A nanobody against a FAD-binding FR-type domain-containing protein

The starting design is a nanobody that sits across the target's strands and loops and reaches an adjacent helix. Structures and binding changes alike are computed predictions, not observations.

The target is a FAD-binding FR-type domain-containing protein: MSSVSHVSEPMTASPFHQATLARREMLTPGMVRLTFSGEGLANFRSTGIPDEYIRLFFPDPESGQLVLPTIDADGRWTFPEERHRVRYSTYTVRSFDAVNRELDIDLVVHEGGQASDWAMAAPIGEHIVINNPRGLYVPPADLRWQLLIADATGLPAVARILEQTPAGIFSDIFVELADEAHVQALPDHPGARVTWLTGSGNGITESKIGSLLANAPRAQDGGYLWVAGEKSAVRELREQAKSLPCFVDGRQKLVAYWSHSPTV

The starting nanobody is: QVQLVEYGGGSVQAGGYLRLSCVASGSNFIILSMGWYRQAPGKERELVASITSSGRTNYADSVKGRFTISRDNAKNTVYLQMNSLKPEDTAVYYCAAQLIRNLGTIYWGQGTQVTVSS

Numbering runs sequentially along each chain, not by an antibody scheme. The site centres on target residues D97 to E102. Binder L32 and S33 meet target D97, while binder Y37, A96, Q98 and I106 gather around target V99. CDR2 faces target N100 and E102, and CDR3 extends to target R160 and E163. Each step modifies the best design so far, the template.

The first substitution is R to S at position 56, and the predicted outcome is a large decline in binding. In CDR2, R56 forms a salt bridge with target E102 and lies against target R23 despite their like charges. Serine has neither the reach nor the charge for that bridge, which may be why the variant cannot be placed reliably.

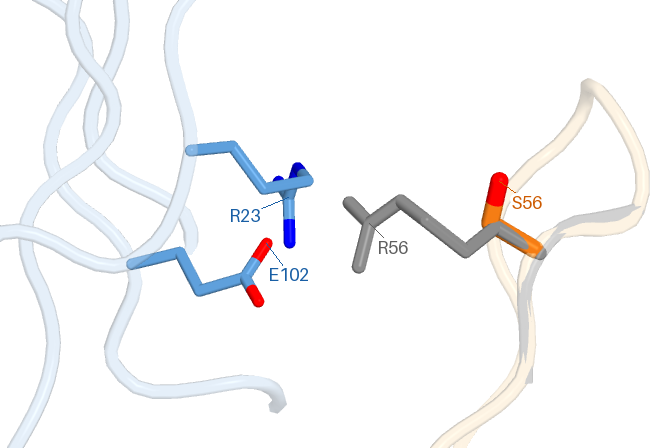
R to S at position 56, overlaid on the template's pose, with the old side chain gray, the new one orange, and target R23 and E102 blue. Here and below, any dashes link polar atoms that lie close in one sampled model; the description keeps to bonds found in a majority of the models.

What T to N at position 52 does to predicted binding is leave it about as it is. Both small polar residues only graze target N100, and the template keeps threonine.

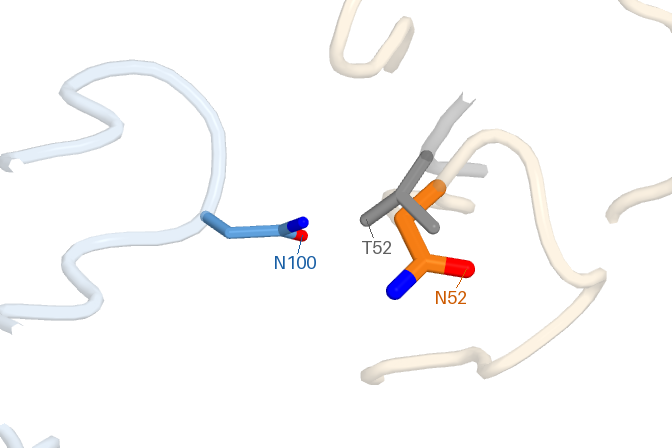
T to N at position 52, with target N100.

L to W at position 32 greatly weakens modelled binding. The CDR1 leucine rests against target D97, whereas the variant has no dependable pose. The indole is probably too bulky here.

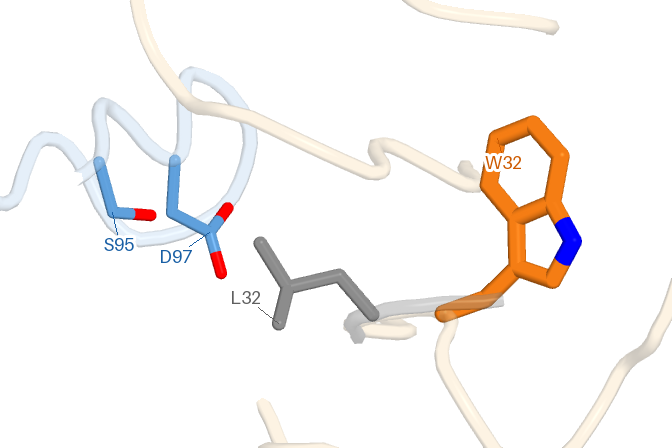
L to W at position 32, overlaid on the template's pose, with target S95 and D97.

With L to Q at position 103 included, the binder is expected to outbind the template. The CDR3 leucine leans on target S95 and R160, polar company for a hydrocarbon. Glutamine stays against target S95 and hydrogen-bonds to it, to E163 and to the F96 backbone, so an amide seems the better match. Binder S33 also gains a hydrogen bond to target N100. Q103 is carried forward.

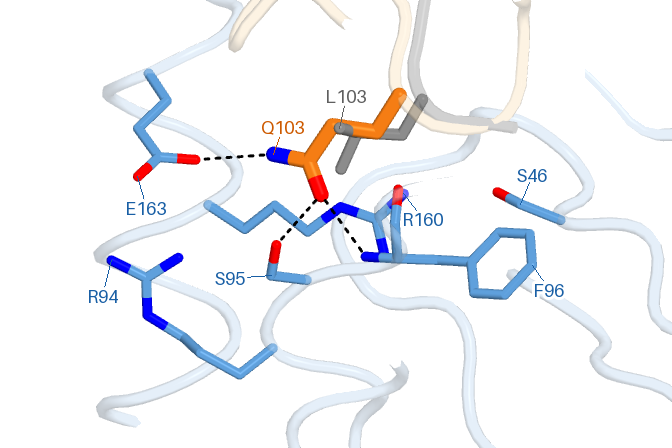
L to Q at position 103, with target residues including S95, F96, R160 and E163.

Swap S to Q at position 50 and the binder ends up much weaker in the prediction. This CDR2 serine hydrogen-bonds to target N100. With glutamine no convincing pose emerges, suggesting little room for a longer side chain.

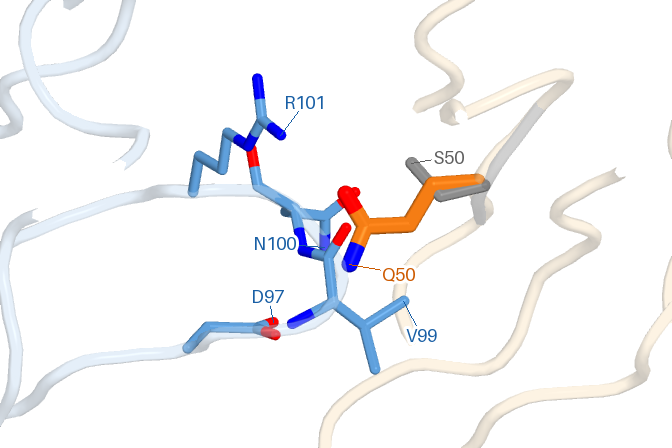
S to Q at position 50, overlaid on the template's pose, with target D97, V99, N100 and R101.

The next step is N to K at position 58, and the computed outcome is an improvement. Asparagine hardly reaches target N100 from CDR2. Lysine hydrogen-bonds to that residue's backbone and lies along target E102, forming a salt bridge. Its length and charge apparently outweigh the loss of the recent bond between binder S33 and target N100. K58 joins the template.

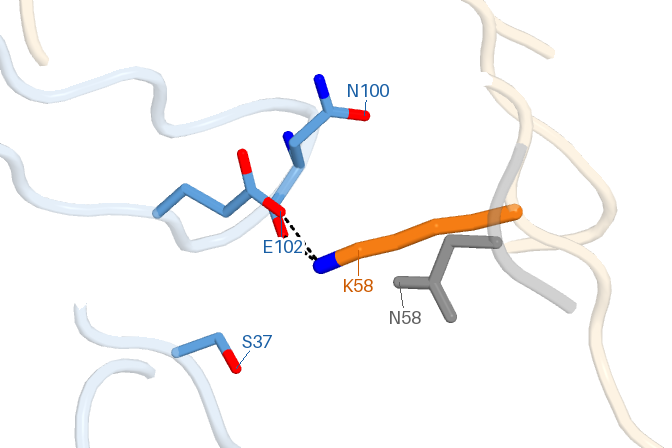
N to K at position 58, with target S37, N100 and E102.

What Q to N at position 98 does to predicted binding is weaken it. Like the CDR3 glutamine, asparagine touches target D97 and V99 and bonds to the A98 backbone, and it also nestles against A98. However, binder G104 loses its backbone hydrogen bond with target F96, perhaps because the shorter side chain shifts the loop. Q98 stays.

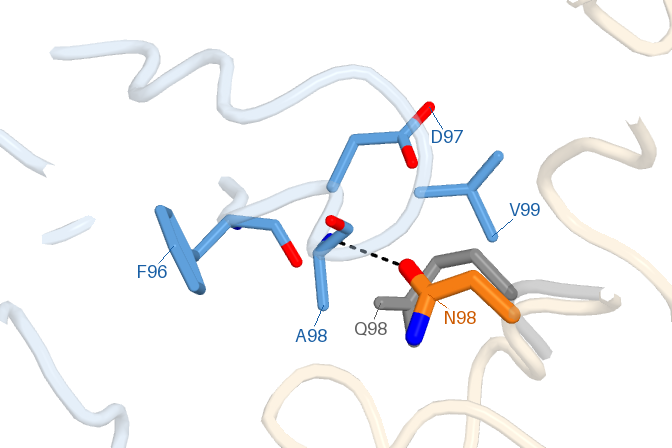
Q to N at position 98, with target F96, D97, A98 and V99.

K to H at position 58 sharply weakens computed binding, and the pose becomes uncertain. Histidine, shorter and mostly neutral, probably cannot replace lysine's salt bridge to target E102 or its bond to the N100 backbone.

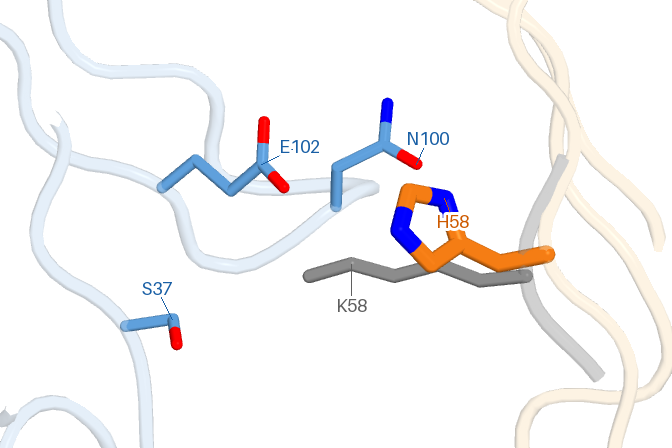
K to H at position 58, with target S37, N100 and E102.

With M to L at position 34, the binder is expected to track the template closely. Either CDR1 residue makes only glancing contact with target V99, so there seems little to gain or lose. Methionine remains.

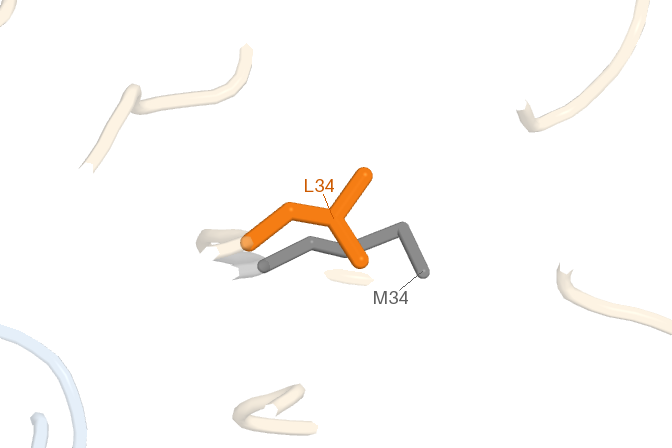
M to L at position 34, with no target residue near enough to draw.

Swap R to Y at position 101 and predicted binding ends up far weaker. The CDR3 arginine lies against target Q164, while tyrosine merely brushes target E163 and Q164. A flexible cation may suit the acidic E163 nearby better than a rigid ring, though the contacts alone hardly explain so large a drop.

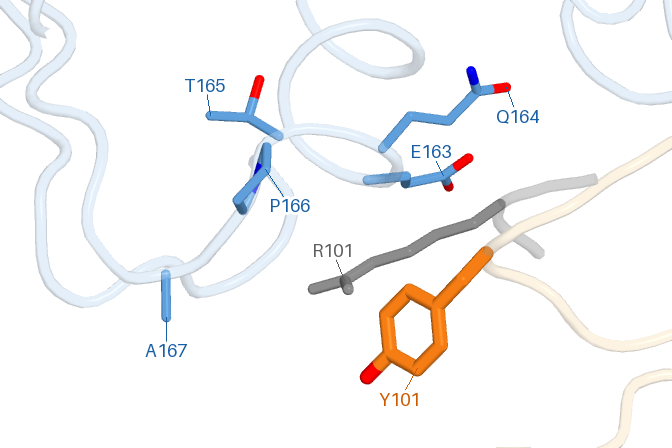
R to Y at binder position 101, with target residues E163 to A167.

Another substitution is S to Y at position 50, and the modelled outcome is a steep decline. Where serine bonds to target N100, tyrosine leaves the complex without a trustworthy pose. As with glutamine, crowding is the likely cause.

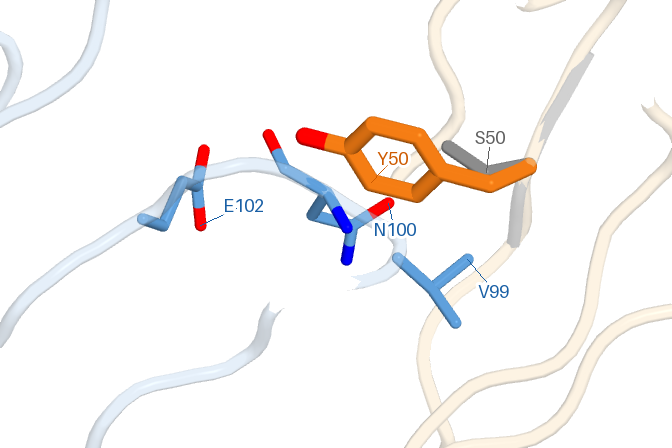
S to Y at position 50, overlaid on the template's pose, with target V99, N100 and E102.

The effect of R to P at position 56 is to weaken predicted binding. The contacts with target R23 and E102 vanish, proline makes no lasting ones, and binder G104 loses its backbone bond to target F96. Proline and serine both remove the salt bridge, which points to its value.

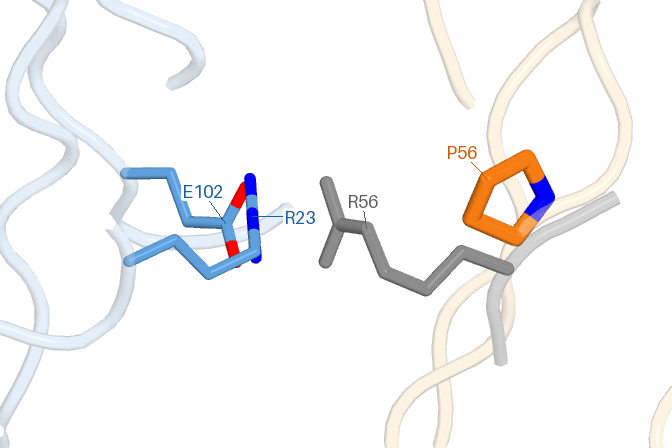
R to P at position 56, with target R23 and E102.

G to D at position 104 improves computed binding. Glycine's backbone bond to target F96 gives way to contact between aspartate and the target loop at T47 and G48. Binder R101 gains a hydrogen bond to the target E163 backbone, and binder Q103 gains one to target R160. Aspartate forms no salt bridge, so the benefit may come from CDR3 settling differently. D104 is kept.

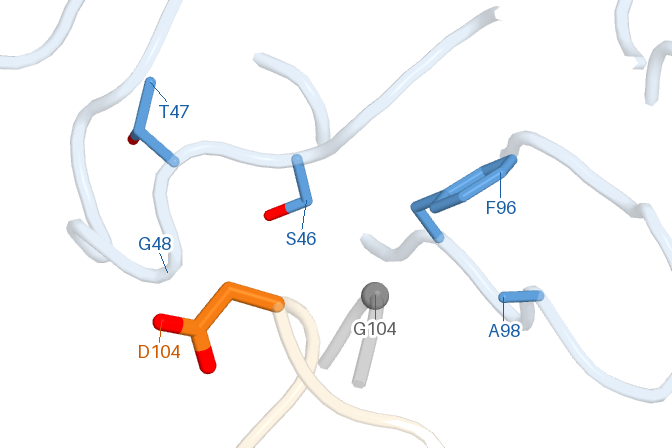
G to D at position 104, with target S46, T47, G48, F96 and A98.

With T to K at position 52 included, the binder is expected to underperform the template. Threonine by now sits against target N100. Lysine keeps that contact and adds salt bridges to target D97 and E102, but binder K58 no longer rests against N100. Possibly another cation near target E102 crowds binder R56 and K58.

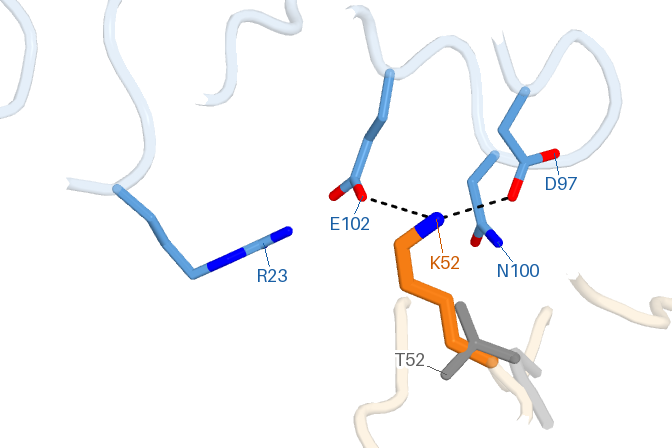
T to K at position 52, with target R23, D97, N100 and E102.

Swap Q to N at position 98, now with D104 present, and predicted binding again ends up weaker. Asparagine holds target V99 and the A98 backbone but lets go of D97, and binder R101 loses its bond to the target E163 backbone. Glutamine's extra length seems to matter in both backgrounds.

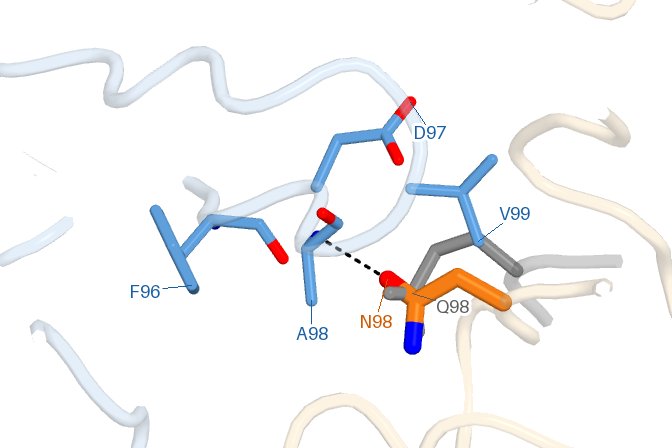
Q to N at position 98, with target F96 to V99.

The best design combines L to Q at position 103, N to K at position 58 and G to D at position 104. It is predicted to bind far better than the start, with a confidently modelled interface.

Its sequence is: QVQLVEYGGGSVQAGGYLRLSCVASGSNFIILSMGWYRQAPGKERELVASITSSGRTKYADSVKGRFTISRDNAKNTVYLQMNSLKPEDTAVYYCAAQLIRNQDTIYWGQGTQVTVSS

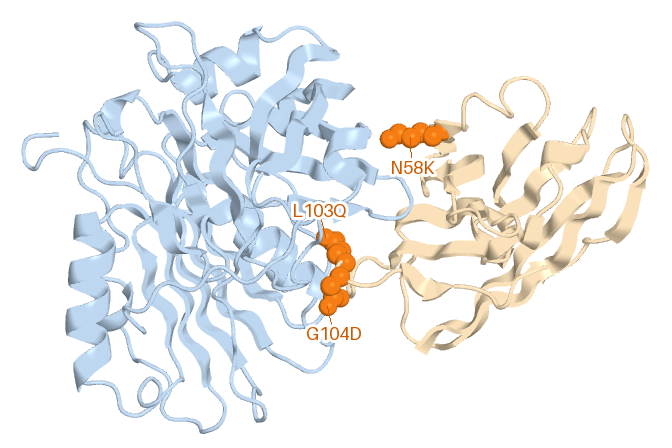
The final complex, with the target pale blue, the binder pale orange and the side chains that differ from the start as orange spheres.

The predictions favor a close fit around target D97 to N100, with leucine at binder position 32, a small hydrogen-bonding residue at 50, a modest neutral one at 52 and glutamine at 98. Binder S33, Y37, A96 and I106 complete this patch but are untested. Long cations at binder positions 56 and 58 suit target E102. In CDR3, the polar R101, Q103 and D104 engage the target's helix, F96 backbone and T47 loop. The things to avoid are extra bulk at binder positions 32 and 50, a shorter side chain at 98, loss of the long basic residues at 56, 58 and 101, and lysine at 52, even though it adds salt bridges.